# Fitting a minibinder to the loops of a DUF4437 protein

How do you hold on to a surface made mostly of loops? This site on a bacterial DUF4437 domain-containing protein mixes greasy side chains with charged ones and exposed stretches of backbone. A binder has to cover the nonpolar parts without stranding polar groups away from water.

The target sequence: MSPISRSERLIAGVALTLALAAPAAGEPEPRNIIRPAVEHAWTRQSPDVPLRYTVLWGDRDRDGGVGELVTMPPGFDSRLHAHSGDYHGVLISGTWVHIDAQGRGGDTPLLPGSYVRQAGAEMHIDRCISKEPCVLFTFQYARSDVIWPSATK

The starting design, a 71-residue minibinder: MKKLSVKAASELAQALRRISAERGRDVKEEPTAITEEELEKLPEEVQELMRERAPDGNYTIYFGEVNDLVE

A model of the two together, with the target as the first chain:
């Protein structure tokens, strides 16, 4: 009896079609995009920040308009931060708290469908207070950046 | 250990950015030395905190410290 192992059924990852990426550099963006949710390519904001984003259109590194989805894990607290430009955000799922530079919004849970316009250069805080992740659609004219009071000081 | 309200911390952070820009500096690269005149324009919460931190009147603060001061 040969010792034939069932472990030889190495399942090659069939799901590699999930890499429907943004256009390569230098190619025009398509005028029409249809992207099922499972095909989003999520990128972690940084090793130390558990936010993830996926670019829907535009270029994060240049002004001119960027549409993204952003995922905040449950319990995420952004702390004070700003962006260079205004952003518009709509909550898709989860429960979100947005606190503006005047301290407003901290006791107002935002449910899916809620909208925030946040002025650029102004400090604010975002929290995900639901047990499920918070997913936002965001749009901004300026590049997609974050101005943190730096962890380095 | 005093903490600032979100409003006061936001005003401090925005002031540090403005002051650094007026001096031709990057707020993330260098600490900001707030003058007495500049401090007096900030919310009283900020004034009390900065005077407690620096009784000698050297109101120097890194931008990155602001998040450690928020309630």
């Amino acid at each position: 009896m040969s010792p034939i192992s069932r472990s030889e059924r190495l399942i090659a990852g069939v799901a590699l079609t999930l890499a429907l990426a943004a256009p390569a550099a230098g190619e025009p963006e398509p005028r029409n995009i249809i992207r099922p949710a499972v095909e989003h390519a999520w990128t972690r904001q940084s090793p130390d920040v558990p936010l993830r984003y996926t670019v829907l259109w535009g270029d994060r590194d240049r002004d001119g308009g960027v549409g993204e989805l952003v995922t905040m894990p449950p319990g995420f607290d952004s702390r004070l931060h700003a962006h260079s430009g205004d952003y518009h955000g709509v909550l898709i799922s989860g429960t979100w708290v947005h606190i503006d530079a005047q301290g407003r919004g901290g006791d107002t849970p935002l449910l899916p469908g809620s909208y925030v316009r946040q002025a650029g250069a102004e400090m604010h805080i975002d929290r995900c207070i639901s047990k499920e992740p918070c997913v936002l659609f965001t749009f901004q004219y300026a590049r997609s950046d974050v101005i943190w009071p730096s962890a380095t000081k | 250990m005093k903490k600032l309200s979100v409003k006061a911390a936001s005003e401090l952070a925005q002031a540090l950015r403005r002051i650094s820009a007026e001096r031709g500096r990057d707020v993330k690269e260098e600490p900001t030395a707030i003058t007495e005149e500049e401090l007096e324009k900030l919310p009283e919460e900020v004034q009390e905190l900065m005077r407690e931190r620096a009784p000698d009147g050297n109101y120097t603060i890194y931008f990155g410290e602001v998040n450690d001061l928020v309630e």

Every structure and binding outcome here is a computational prediction, with nothing measured in a lab.

In the starting model, binder helix 1 lays V6, K7, S10, A13 and R17 across a target patch that includes I99, A101, M123 and I125. Binder helix 4 brings F63, N67 and D68 to the region around target R79, L80 and I147 to P149. Each mutant is made from the running best and compared with it.

## Helix 4 and the target's R79 loop

Problem: Should I prioritize N67→E when choosing which binders to make?

Solution: No, deprioritize it; predicted binding falls. Binder N67 nestles among target R79, L80 and P149, with its backbone hydrogen-bonded to R79 and its side chain to the backbone of L80. With glutamate there, the complex cannot be modelled reliably. An amide can donate a hydrogen bond and a carboxylate cannot, which may matter more than the positive charge nearby. N67 stays.

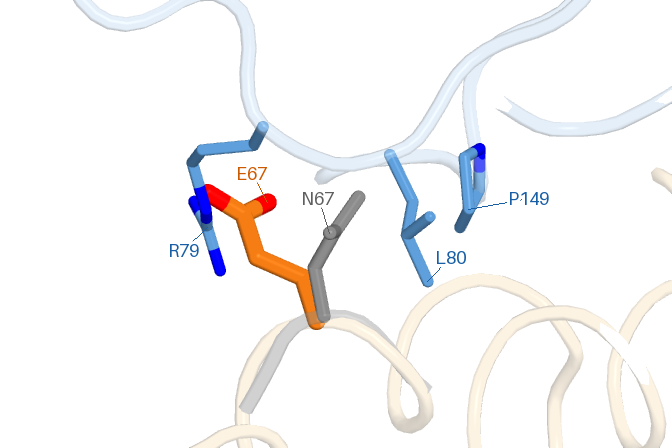
N67→E laid onto the earlier design's pose, with the old side chain in gray, the new one in orange and target R79, L80 and P149 in blue. Each close-up shows one of several predicted models, with close polar atoms joined by dashes; a bond that most other predictions lack is treated as absent in the text.

Problem: What happens to binding in the N67→A mutant?

Solution: It is predicted to go down. Alanine cannot make the side-chain hydrogen bond to target L80, and the binder's placement becomes uncertain. Since a small neutral residue and an acidic one both fall short, the amide itself probably matters, and it is kept.

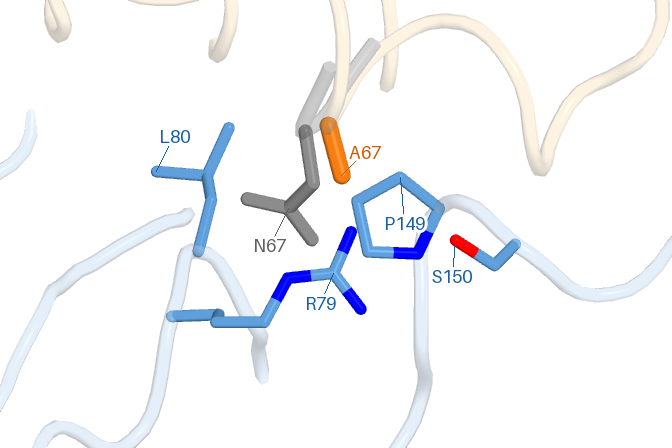
N67→A beside target R79, L80, P149 and S150.

## Helix 1 and the loop that follows it

Problem: Briefly, R17→M + K28→Y and binding?

Solution: The pair greatly improves it in the prediction. On binder helix 1, methionine gives up arginine's hydrogen bond to the target A121 backbone but still rests against target I147. In the binder loop, K28 only grazes target W148, whereas tyrosine lies against it and hydrogen-bonds to its backbone. Binder Q14 also gains contact with target M123, including a hydrogen bond to that residue's backbone.

Uncharged side chains plausibly suit this greasy patch better, though the gain cannot be divided between the mutations. Both enter the running best.

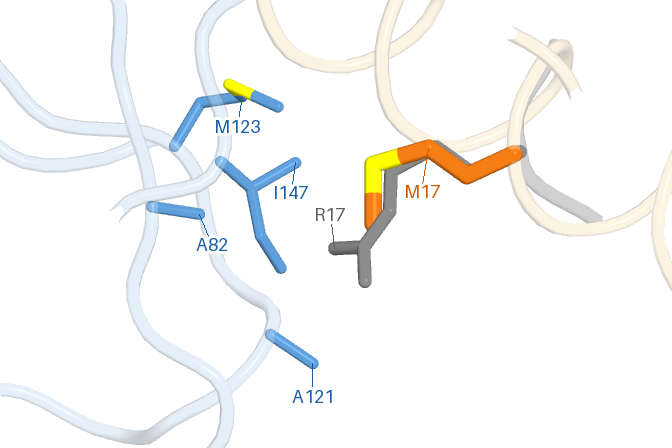
R17→M among target A82, A121, M123 and I147.

Problem: Is S10→V deleterious to binding of the target?

Solution: Yes, it is predicted to be severely deleterious. Binder S10, on helix 1, sits against target A101 and M123, and the valine mutant has no dependable docked arrangement. Valine branches close to the backbone and may be too wide for that space. It is dropped.

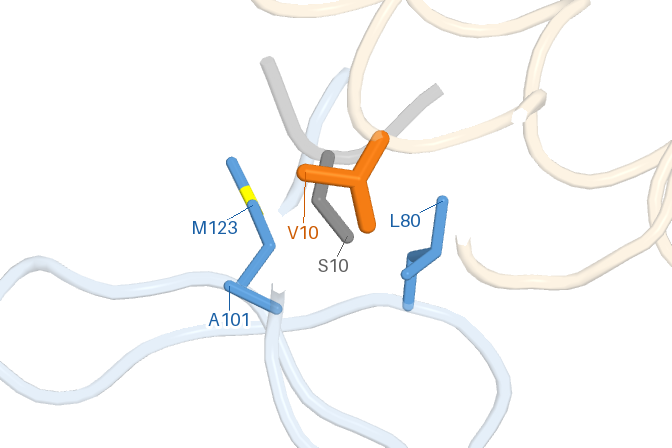
S10→V with target L80, A101 and M123.

## The binding faces of helices 4 and 1

Problem: Does G64→K leave the binder holding the target better or worse than the running best?

Solution: Far worse, as computed. Binder G64, on helix 4, just brushes target P149, S150 and A151. Lysine puts a long, charged side chain where there was none, and the prediction no longer settles on a complex. Crowding or charge could be responsible, but such light contacts do not say which. Glycine stays.

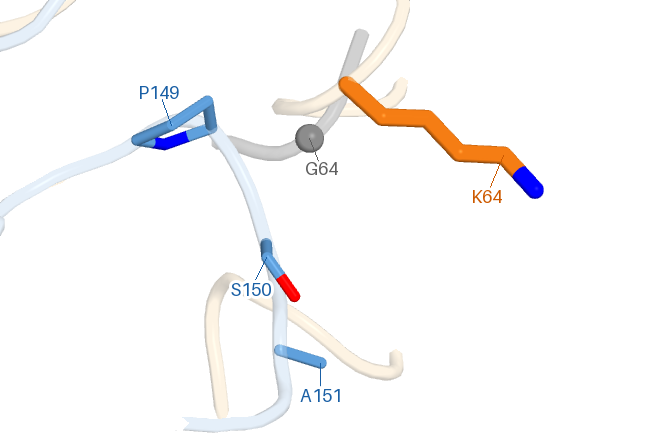
G64→K next to target P149, S150 and A151.

Problem: Does the Q14→I + D68→Y mutant hold on to the target more tightly?

Solution: Seemingly not; its modelled grip loosens sharply. On helix 1, binder Q14 touches target M123 and hydrogen-bonds to its backbone. On helix 4, binder D68 forms a salt bridge with target R79. Isoleucine cannot supply that hydrogen bond, nor tyrosine the salt bridge, and no trustworthy complex emerges. Either mutation, or both, could be to blame, and neither is kept.

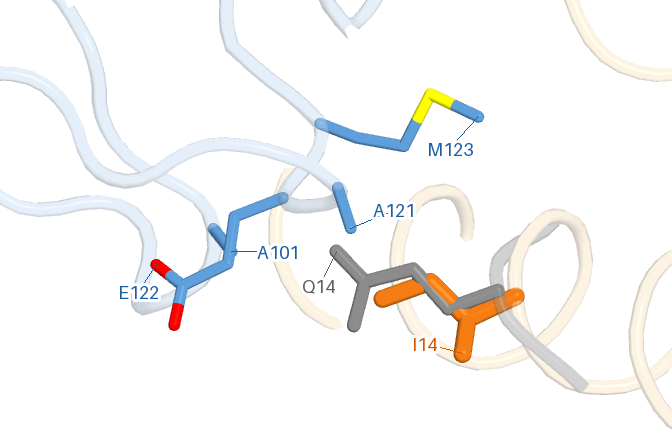
Q14→I with target A101, A121, E122 and M123.

Problem: Should F63→Y move up the list of binders to make?

Solution: No, move it down; expected binding falls steeply. Binder F63 reaches from helix 4 into a nonpolar cluster of target M123, I147, W148 and P149. Tyrosine adds only a hydroxyl, yet leaves the binding mode unresolved. The likely reading is that the cluster lacks either the room or a polar partner for it. F63 remains.

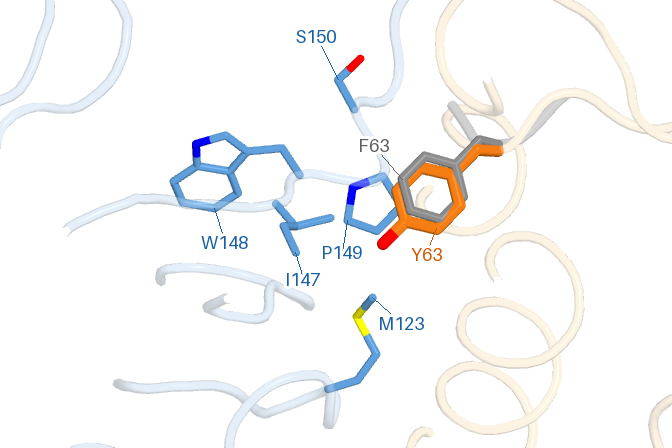
F63→Y laid onto the earlier design's pose, among target M123, I147, W148, P149 and S150.

Problem: What happens to binding with A9→S?

Solution: It is predicted to drop a long way. Binder A9, on helix 1, makes only glancing contact with target L80, yet the serine mutant cannot be placed with confidence. Serine is more polar and less favorable in a helix, but the contacts do not explain so large a loss. Alanine is retained.

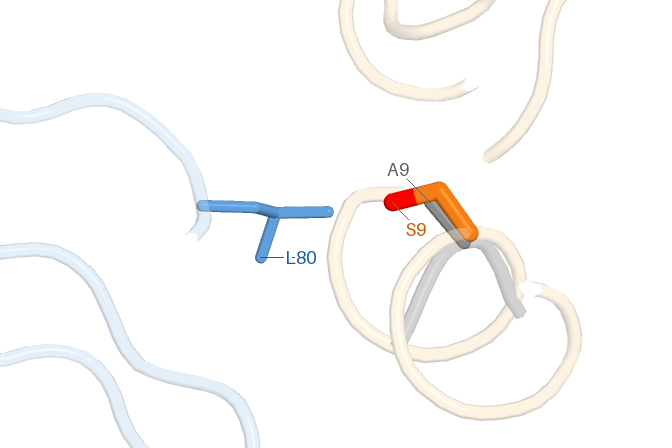
A9→S laid onto the earlier design's pose, near target L80.

Problem: In short, what does S10→E do to binding?

Solution: It badly impairs predicted binding. In place of the binder's compact serine against target A101 and M123, glutamate brings length and a charge that is costly to bury, and no convincing bound structure results. Together with valine, this suggests that the position has little room to spare. The running best is unchanged.

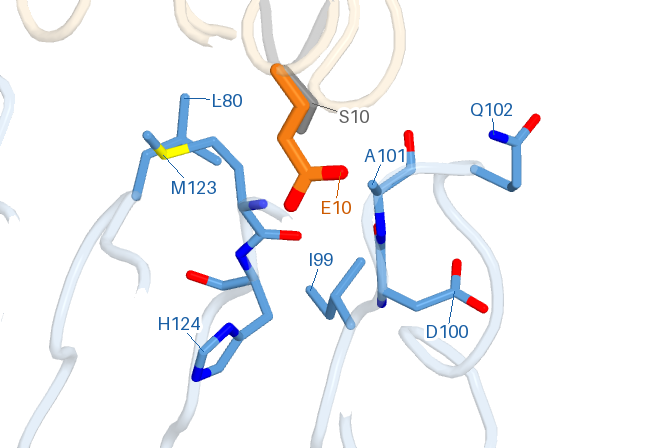
S10→E laid onto the earlier design's pose, with target residues including L80, D100, A101 and M123.

## Around the target's W148

Problem: Is Y28→E harmful to binding?

Solution: Yes, it is computed to be harmful. The binder's loop tyrosine leans on target W148 and hydrogen-bonds to its backbone, while glutamate merely skims target I147 and W148. Because only this position changes, the result supports a contribution from Y28, probably through its broad ring and its hydrogen bond. Tyrosine stays.

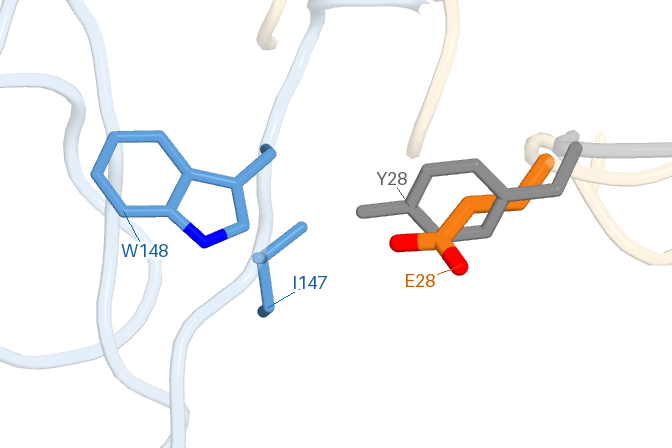
Y28→E beside target I147 and W148.

## The early turns of helix 1

Problem: Is binding better or worse with V6→A than in the running best?

Solution: Much worse, the prediction says. Binder V6 fits against target I99, G103 and I125, and after the swap the binder has no well-defined position on the target. Alanine is presumably too short to cover those isoleucines, so valine is kept.

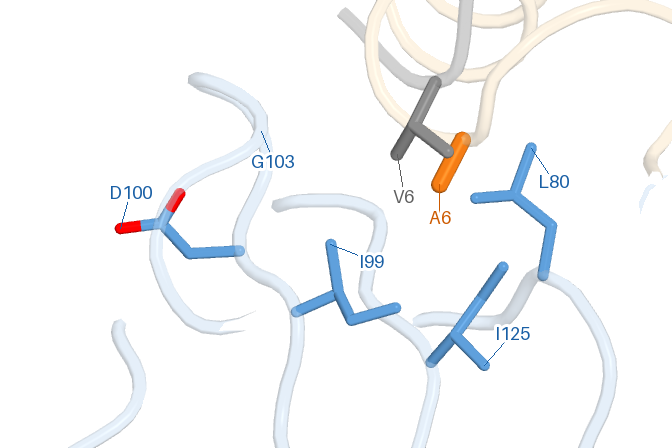
V6→A with target L80, I99, D100, G103 and I125.

Problem: Does the S10→A mutant grip the target more tightly?

Solution: Seemingly yes; its predicted grip tightens. Alanine keeps serine's contacts with target A101 and M123. Over on helix 4, binder N67 gains a backbone-to-backbone hydrogen bond with target P149 and a hydrogen bond to target S150.

Unlike valine and glutamate, alanine adds no bulk. It also sheds a hydroxyl next to nonpolar neighbors and favors the helix, either of which could help. S10→A joins the running best.

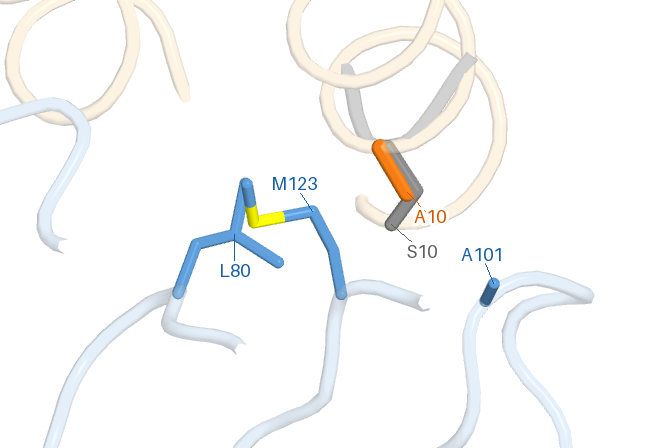
S10→A with target L80, A101 and M123.

## The rim of the interface and the binder's loops

Problem: Should I give V27→L priority?

Solution: Yes; modelled binding rises. Binder V27, in the loop beside Y28, has no consistent contact with the target, while the longer leucine just reaches target I147. That may extend the nonpolar surface, though so faint a touch is a thin explanation. The salt bridge between binder D68 and target R79 disappears at the same time, suggesting that it is dispensable in this design. V27→L is carried forward.

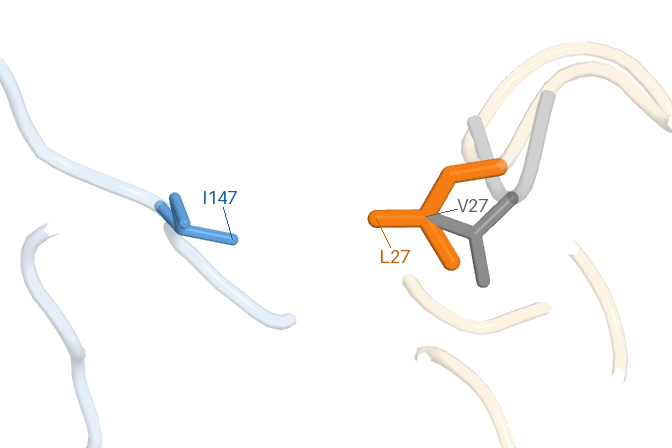
V27→L near target I147.

Problem: What becomes of binding in the Q14→H + G64→I mutant?

Solution: It is expected to stay about where it is. On binder helix 1, histidine reproduces glutamine's contacts with target E122 and M123, including the hydrogen bond to the M123 backbone. On helix 4, binder G64 by now shares a backbone hydrogen bond with target A151, and isoleucine trades that for packing against target S150 and A151.

Position 64 can therefore take a bulky side chain in this setting, so size alone is unlikely to explain the lysine result. The mutations could each be neutral or could offset one another, and neither is adopted.

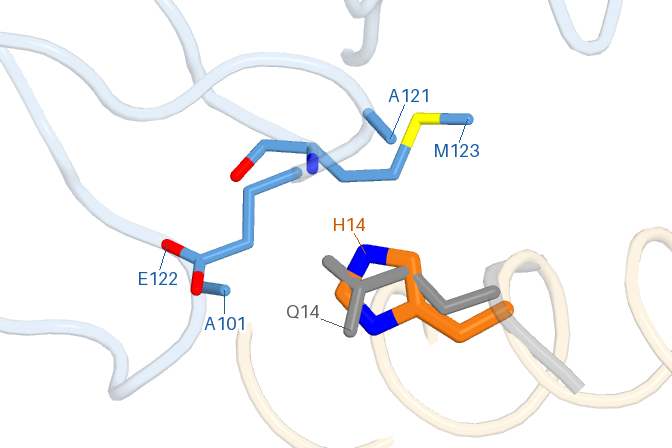
Q14→H with target A101, A121, E122 and M123.

Problem: Briefly, A33→V and binding?

Solution: No appreciable effect is predicted. Neither alanine nor valine makes lasting contact with the target from this binder loop, so the added bulk probably goes unnoticed at the interface. The running best keeps A33.

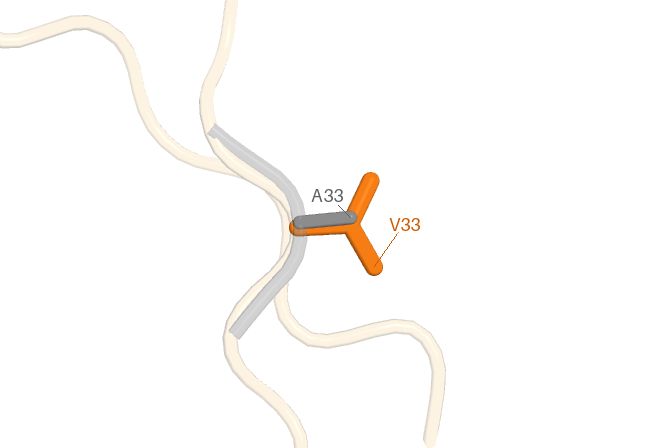
A33→V, with no target residue close enough to be drawn.

Problem: Is T60→P deleterious to binding?

Solution: No, it is about neutral as computed. Binder position 60 lies in the loop ahead of helix 4 and does not steadily engage the target with either residue. Proline restricts the backbone, but this loop appears to accommodate it. With nothing gained, T60 stays.

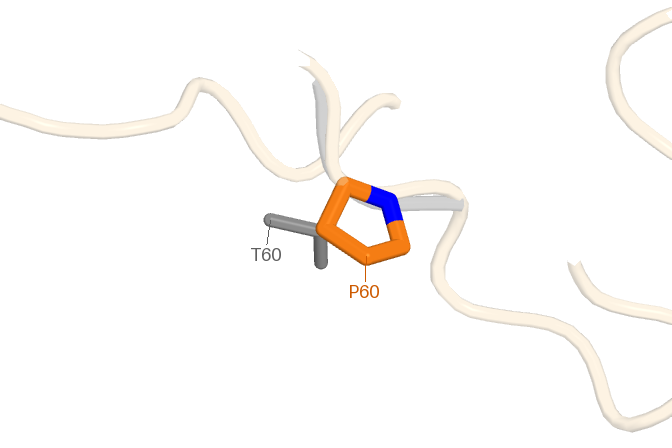
T60→P, with no target residue near enough to appear.

## The whole interface

The best design overall carries S10→A + R17→M + V27→L + K28→Y. It is predicted to bind far better than the starting design, and its interface is modelled with confidence.

Its sequence: MKKLSVKAAAELAQALMRISAERGRDLYEEPTAITEEELEKLPEEVQELMRERAPDGNYTIYFGEVNDLVE

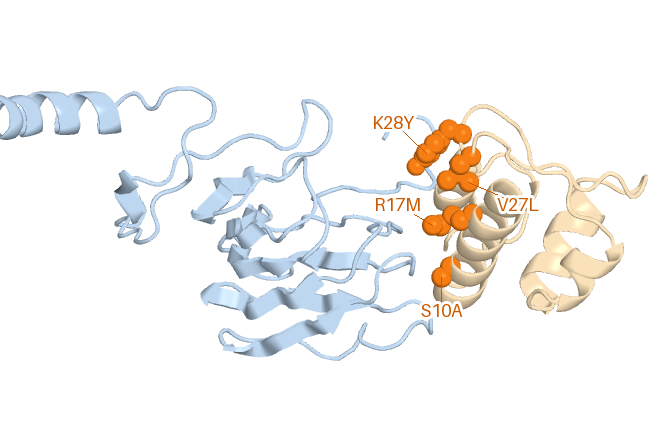
The whole final complex, with the target in pale blue, the binder in pale orange and the side chains that differ from the start as orange spheres.

## What this target wants from a binder

The predictions favor closely fitted nonpolar side chains, supported by hydrogen bonds to the target's loop backbone. On binder helix 1, that means valine at 6 against target I125, a small residue at 10 against target A101 and M123, preferably alanine, and alanine at 9. Position 14 reaches the target M123 backbone with either glutamine or histidine, and methionine at 17 covers target I147, although both positions were changed only alongside another mutation.

In the binder loop, the predictions prefer tyrosine at 28 against target W148, with leucine beside it at 27. On helix 4, they favor phenylalanine at 63 in the nonpolar cluster and asparagine at 67, linking the target's L80 and P149 loops.

They argue against bulk or charge at binder position 10, a shorter side chain at 6, an added hydroxyl at 9 or 63, glutamate at 28 or 67, alanine at 67, and lysine at 64. Binder positions 33 and 60 tolerate the substitutions tried but offer no predicted gain.